The target is a CRM domain-containing protein from Pseudomonadota. The binding site combines its N-terminal segment, neighbouring helices, and a proline-rich loop leading into a short helix. The binder is a nanobody, numbered sequentially along its chain and not by an antibody scheme.

Target sequence: MLQISSAQRRELRAKAHDLNPVVSIAENGLTEGVLKEIEMNLNAHELIKIRVYGDSRENRLAYYEQICARLGAAPVQHIGKLLVVFRPIPAEIAAVNAKKAPKPRRPIPAAPRKSKRAFQG

Starting nanobody: QVQLVESGGGSVQAGGSLRLSCAASGSTYGFVSMGWYRQAPGKQRELVAAITFAGLAVYADFVKGRFTISRDNAKNTVYLQMNSLKPEDTAVYYCKATVLEGPYTVELYDYWGQGTQVTVSS

This is the structural model for those sequences.
């Protein structure tokens, strides 16, 4: 899975707060079709929310681990029945997306160190 | 600091094959993608192929199924199998690794190898 620091995770949590879920995991669980849908959304948006139906926290944690391990994504946040994952889009994939002419729904702004240090003062 | 070690270049007759390797080390935040670019004298550097951690590969149009990119995530190593080589494939081939630069930003940074010469004779 993609490794991120605590500072990076905090910034991504803040960015994810207002996102709506774009993928659901229903009673059939984390199928290959669901994984493809998750990857498609990561390639388009980098930072996404996944809604998991059902009451099992153990299933949600297992799905979270499998998603991040198989897709090379970072776990950002698990809140209730929502899983937040992050995978940045490399330039070669971004070029393919540009030929399809969709704009990213929300670009993930870089959280520059200088901006964070300036606001702490 | 990320370091890239390239190998596998050399000279070959047209129609021949070469296998390039590039091993990456040094990043604590993992590699997002790796790839190969090439540059012939007097030309701009151009994409040959790139591959993500999950195995999604992108190829330049001129490759036309002749080259195959693959990666070994455990070794942070990318391979380029080049078959049916043509004289126009003669260039310096550069490994590129794209990493998530940490710990305070979510920006991507590209690292480049020193290049390996590939020469294809008629």
């Amino acid at each position: 899975m993609l490794q991120i620091s605590s500072a990076q995770r905090r910034e991504l949590r803040a960015k994810a707060h207002d996102l709506n879920p774009v993928v659901s995991i229903a009673e059939n669980g984390l199928t290959e079709g669901v994984l493809k849908e998750i990857e498609m959304n990561l390639n388009a948006h980098e930072l996404i929310k996944i809604r998991v139906y059902g009451d099992s926290r153990e299933n949600r944690l297992a799905y979270y681990e499998q998603i991040c391990a198989r897709l090379g994504a970072a776990p950002v946040q698990h809140i209730g029945k929502l899983l937040v994952v992050f995978r940045p889009i490399p330039a070669e994939i971004a070029a393919v997306n540009a030929k399809k002419a969709p704009k990213p729904r929300r670009p993930i702004p870089a959280a520059p160190r200088k901006s964070k240090r300036a606001f702490q003062g | 600091q990320v370091q890239l070690v390239e190998s596998g270049g050399g000279s070959v007759q047209a129609g021949g094959s070469l296998r390039l390797s590039c091993a990456a080390s040094g990043s604590t935040y993992g590699f997002v993608s790796m790839g190969w670019y090439r540059q012939a004298p007097g030309k701009q550097r151009e994409l040959v192929a790139a591959i993500t951690f999950a195995g999604l590969a992108v190829y330049a149009d001129f490759v036309k199924g002749r080259f195959t990119i693959s990666r070994d995530n455990a070794k942070n190593t990318v391979y380029l199998q080049m078959n049916s080589l043509k004289p126009e494939d003669t260039a310096v081939y550069y490994c590129k690794a794209t990493v998530l630069e940490g710990p305070y930003t979510v920006e991507l940074y590209d690292y480049w190898g020193q290049g390996t010469q590939v020469t294809v004779s008629s």

At the outset, CDR1 lies against the target's N-terminus, Pro88 and Pro90, and CDR2 against its Leu71 and Ile93. CDR3 makes backbone hydrogen bonds to the target's Ser5 and Gln8, while binder Tyr37 and Lys96 engage target Glu92. Every structure here, and every gain, loss or tie, comes from computation and not from experiment. Each step mutates the best nanobody so far, called the reference, and is compared with it.

The first step is Glu101Phe in CDR3, where the glutamate makes a backbone hydrogen bond to target Gln8. Predicted affinity is essentially unchanged, so the reference stays. Phenylalanine only grazes Gln8, suggesting that neither side chain contributes much.

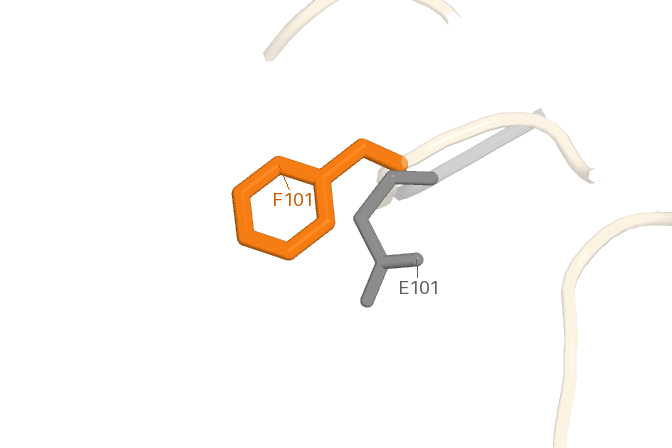
Glu101Phe, with the old side chain gray and the new one orange; target residues, blue in the close-ups, are too distant to appear here. In every panel, a dashed line is a polar contact in that particular model; the text goes by what most predictions agree on, which may be fewer bonds.

Next comes Val32Ile + Glu101Ala. Val32 in CDR1 rests on the target's Pro88 and Pro90, and Glu101 has its backbone bond to Gln8. The pair is predicted to bind more tightly and becomes the reference. Isoleucine keeps both prolines and also reaches target Leu2. Ala101 has no steady contact, but binder Gly102 now makes a backbone bond to Gln8. The extra carbon at 32 plausibly fills a hydrophobic gap, though neither mutation is tested alone.

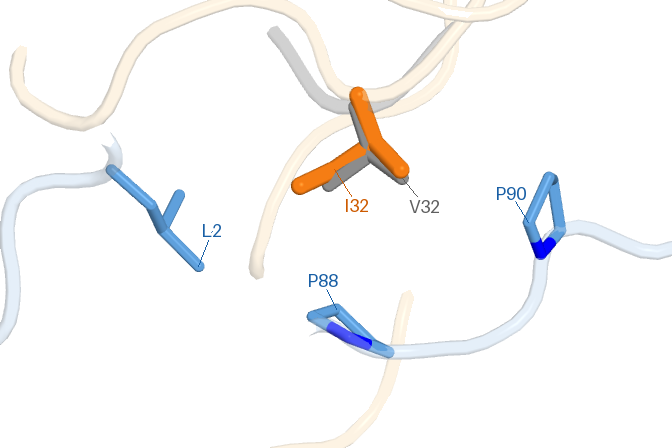
Val32Ile with target Leu2, Pro88 and Pro90.

In Ala50Met + Leu56Trp + Leu100Val, the old residues touch the target's Glu92, Ile93 and Leu2, respectively. This is a better predicted binder, and all three mutations are carried forward. Met50 spreads over Pro90, Glu92 and Ile93, Trp56 lies on the target's Glu39 and Met40, and Val100 keeps Leu2. Binder Thr52 trades Ile93 for a hydrogen bond to Glu39, while binder Tyr29 leaves Gln3. The larger CDR2 side chains probably bury more surface, but the credit belongs to the group.

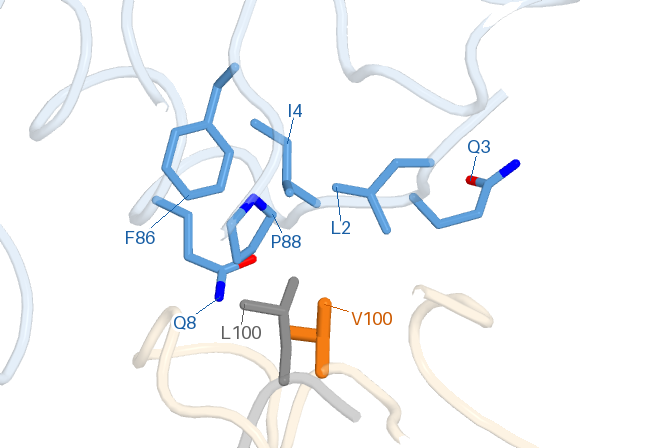
Leu100Val among target Leu2, Ile4, Gln8, Phe86 and Pro88.

Tyr104Asp replaces a CDR3 ring that only brushes the target's Gln8 and Glu11. Predicted affinity decreases sharply, and the mutation is dropped. Aspartate finds no steady partner, the pose shifts, and binder Val106 loses Gln8. Repulsion from Glu11 is a possible cause, though the contacts do not establish it.

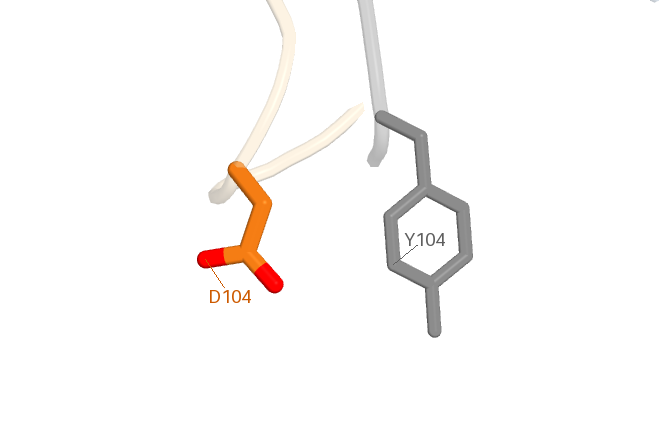
Tyr104Asp, with no target residue near enough to draw.

The next step is Phe53Ile + Trp56Pro + Pro103Lys. Phe53 sits against the target's Arg70 and Gly72, Trp56 covers Glu39 and Met40, and Pro103 bonds through its backbone to Ser5. The variant is predicted to bind far worse and is set aside. The nanobody moves: Ile53 meets the target's Met1 and Glu65, Pro56 skims Arg57 and Leu61, and Lys103 forms a salt bridge with Glu39. Binder residues 32, 33 and 50 all lose Pro90. Removing two aromatic rings while relocating a proline may undo the original fit.

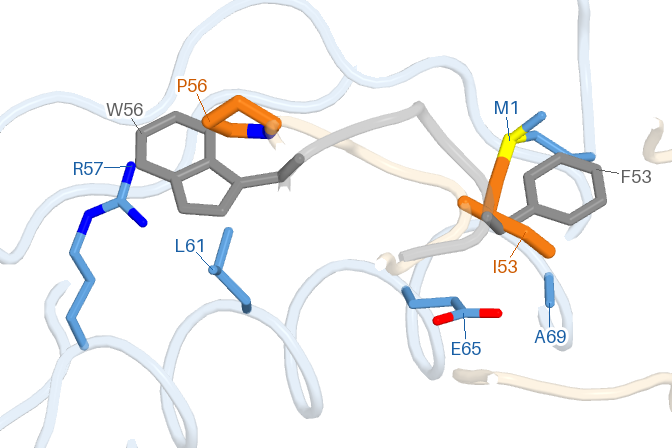
Phe53Ile + Trp56Pro, with target Met1, Arg57, Leu61, Glu65 and Ala69.

Thr52His + Ala54Ile alters the threonine bonded to target Glu39 and the alanine resting on target Leu71. The result is a much poorer predicted binder, so the reference stands. In a shifted pose, His52 lies on Pro90 and Ile93, and Ile54 still touches Leu71. Binder Met50 loses Pro90, and Trp56 exchanges Met40 for Ile93. This part of CDR2 may lack room for the added bulk.

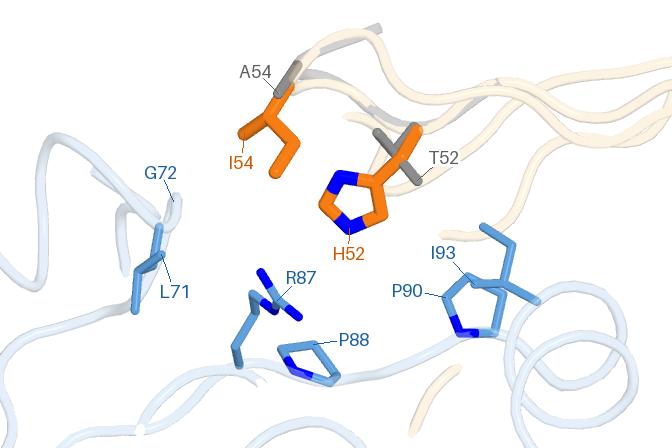
Thr52His + Ala54Ile near target Leu71, Arg87, Pro90 and Ile93.

Back in CDR3, consider Tyr104Val + Val106Leu + Glu107Ile. Tyr104 brushes the target's Gln8 and Glu11, Val106 contacts Gln8 and Phe86, and Glu107 has no steady partner. The set is expected neither to help nor to hurt, and is not kept. Val104 remains marginal, Leu106 adds target Leu12, and Ile107 stays unengaged. The ring at 104 seems dispensable, which points to aspartate itself as the earlier problem.

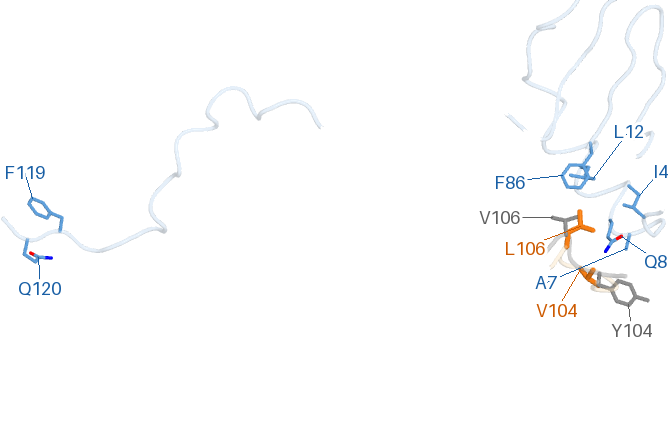
Tyr104Val + Val106Leu near target Ala7, Gln8, Leu12 and Phe86.

Met50Ala + Trp56Lys + Tyr104Thr changes the methionine spanning the target's Pro90, Glu92 and Ile93, the tryptophan on Glu39 and Met40, and the lightly engaged tyrosine. It is predicted to bind more weakly and is discarded. Ala50 retains only Glu92, Lys56 lies on Ile93, and Thr104 touches target Ala7. Binder Thr52 also loses its bond to Glu39. Reduced CDR2 packing is the likely cost, although the three effects cannot be separated.

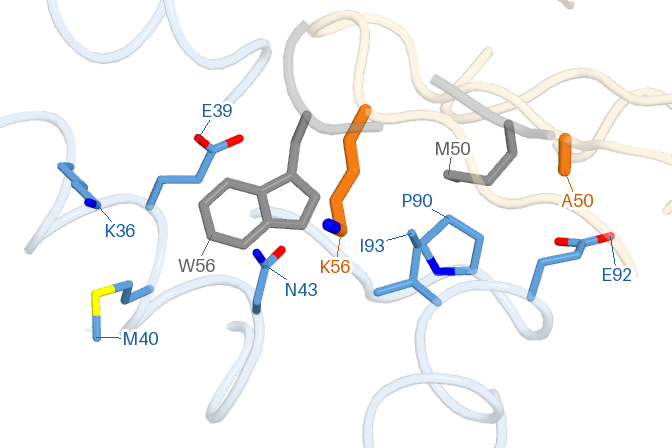
Met50Ala + Trp56Lys, with target Glu39, Met40, Pro90, Glu92 and Ile93.

Ala54Gly removes the methyl group resting on target Leu71. Predicted affinity increases, making this the new reference. Glycine only skims the target's Glu39, Arg70, Leu71 and Arg87, but other binder residues gain contacts: Thr52 with Arg87, Tyr29 with Gln3, and Val100 with Pro88. Less bulk, or greater backbone freedom, may let the nanobody settle more closely.

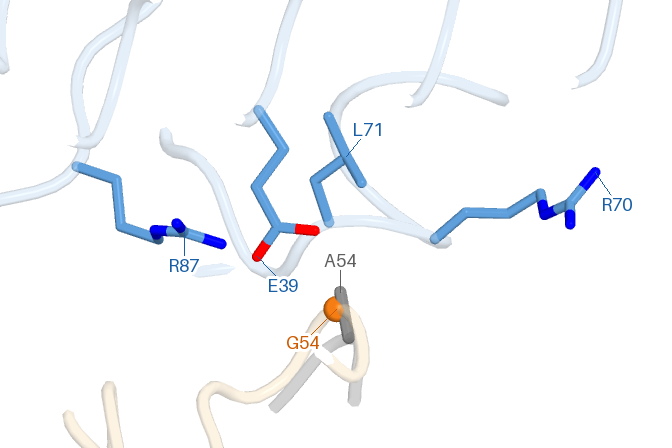
Ala54Gly beside target Glu39, Arg70, Leu71 and Arg87.

Trp56Glu replaces the ring that now covers the target's Lys36, Glu39 and Met40. The mutation is expected to hurt and is not adopted. The new carboxylate sits near Glu39, and binder Thr52 loses Arg87. Charge repulsion probably adds to the loss of a broad packing surface.

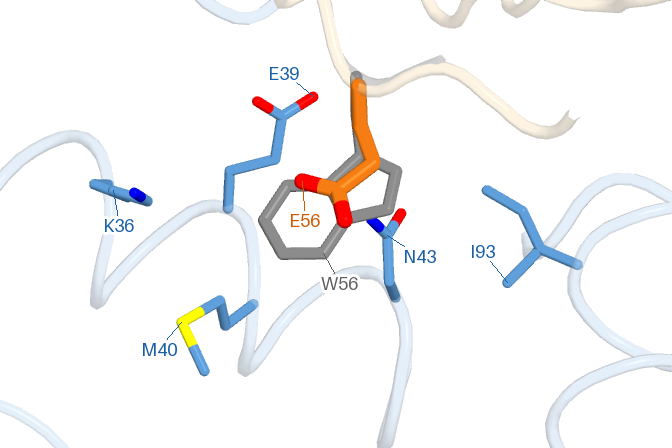
Trp56Glu near target Lys36, Glu39 and Met40.

Val106Phe enlarges a residue touching the target's Gln8, Phe86 and Pro88. Predicted binding is about the same, and valine stays. The ring gains the target's Glu11 and Leu12 but gives up Pro88, and the three binder contacts gained with Gly54 disappear. Gains and losses seem to cancel.

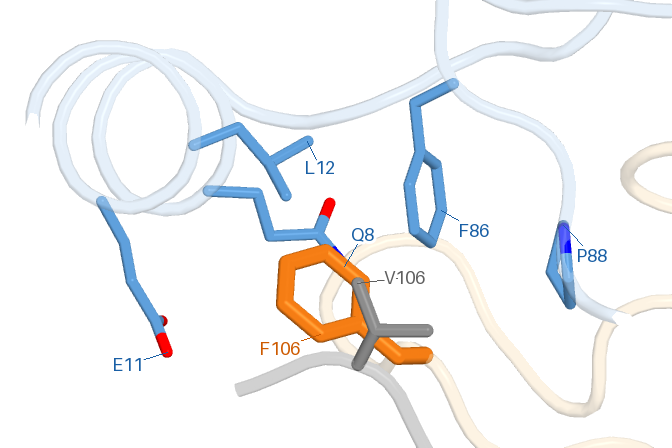
Val106Phe with target Gln8, Glu11, Leu12, Phe86 and Pro88.

Trp56Lys + Val106Phe combines that mutation, at the valine on Gln8, Phe86 and Pro88, with replacement of the ring on Lys36, Glu39 and Met40. The pair is predicted to bind much more weakly and is dropped. Phe106 makes the same contacts as it does alone, while Lys56 barely reaches the target's Glu39 and Asn43. Since Val106Phe alone is neutral, the loss most likely comes from position 56, where an opposite charge appears to be no substitute for tryptophan's packing.

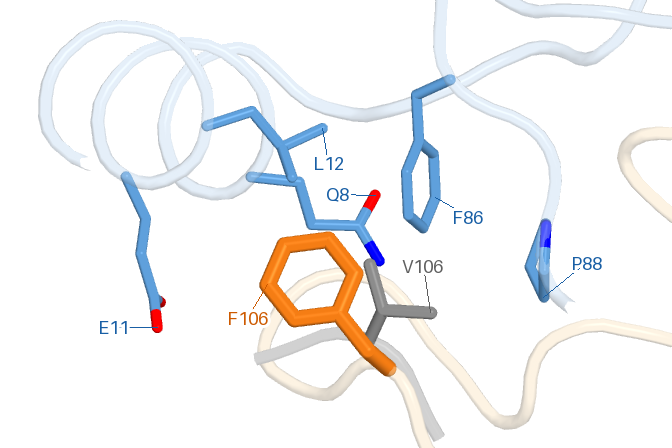
Val106Phe from this pair, among target Gln8, Glu11, Leu12, Phe86 and Pro88.

In Ser33Ile + Pro103Gln, the serine touches target Pro90 and the proline makes a backbone bond to target Ser5. Predicted affinity holds level, leaving the reference in place. Both interactions survive, as is reasonable for a bond that needs no particular side chain. Binder Val58 gains target Val96, but Ile32 loses Leu2 and Pro88, perhaps offsetting any benefit.

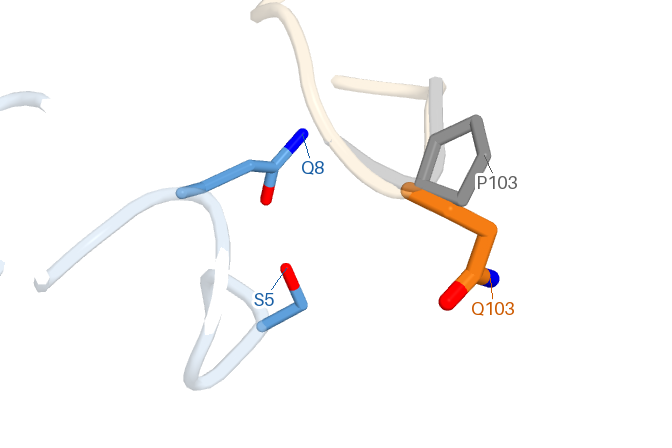
Pro103Gln beside target Ser5 and Gln8.

Ile32Tyr changes the residue bridging the target's Leu2, Pro88 and Pro90. This is a poorer predicted binder, so isoleucine is retained. Tyrosine lies against Arg87 and both prolines and hydrogen-bonds to the Pro88 backbone, but it loses Leu2. The pose shifts, and binder Ala101 and Val106 lose contacts with Gln8. The ring seems too large to fit without disturbing CDR3.

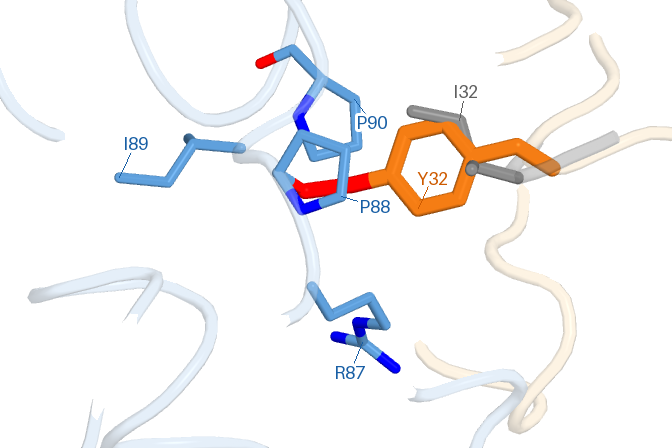
Ile32Tyr against target Arg87, Pro88, Ile89 and Pro90.

Gly54Arg puts a long side chain where glycine skims the target's Glu39, Arg70, Leu71 and Arg87. It is predicted to bind far worse and is not kept. Arginine makes a salt bridge with Glu39, bonds to the Arg70 backbone and touches Leu71. However, binder Thr52 loses both Glu39 and Arg87, and Ile32 loses Leu2. The attractive new contacts apparently displace more valuable ones.

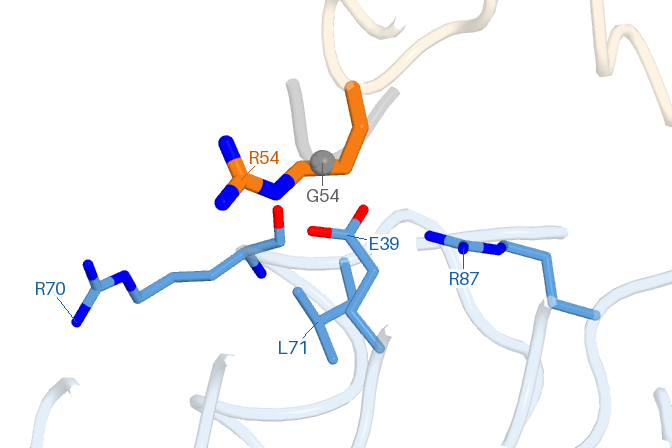
Gly54Arg with target Glu39, Arg70, Leu71 and Arg87.

The best design overall carries Val32Ile + Ala50Met + Ala54Gly + Leu56Trp + Leu100Val + Glu101Ala. It is predicted to bind far better than the starting nanobody, and its interface is modelled with confidence.

Final nanobody: QVQLVESGGGSVQAGGSLRLSCAASGSTYGFISMGWYRQAPGKQRELVAMITFGGWAVYADFVKGRFTISRDNAKNTVYLQMNSLKPEDTAVYYCKATVVAGPYTVELYDYWGQGTQVTVSS

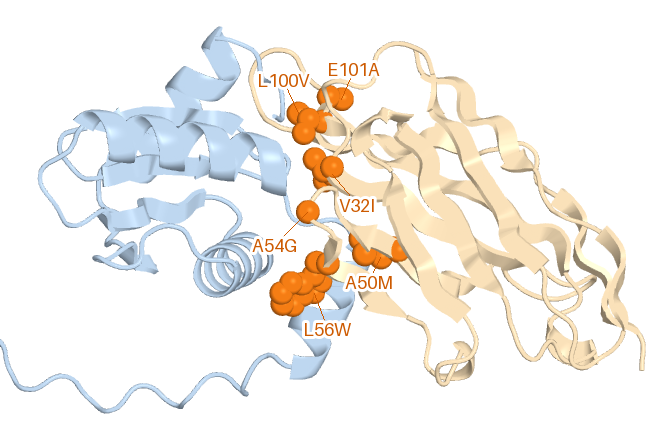
The final complex, with the target pale blue, the binder pale orange, and side chains that differ from the start as orange spheres.

For this target, the predictions favor close hydrophobic packing held in place by a few polar contacts. They favor a medium aliphatic residue at binder position 32 to bridge the target's Leu2, Pro88 and Pro90, and tryptophan at 56 across its Lys36, Glu39 and Met40. Glycine is preferred at 54, leaving Thr52 to bond with Glu39. The best design also has Met50 along the target's Pro90 to Ile93, Phe53 on its Arg70 to Gly72, and Val100 on its Leu2 and Pro88, though none is tested alone. Binder Tyr37 and Lys96 retain their polar contacts with Glu92, but are never varied.

CDR3 holds the target's Ser5 and Gln8 largely through its backbone, and tolerates several side chains at 101, 103 and 106. The predictions argue against aspartate at 104, a charge in place of Trp56, tyrosine at 32, bulk at 52 and 54, and any new salt bridge that costs the surrounding fit.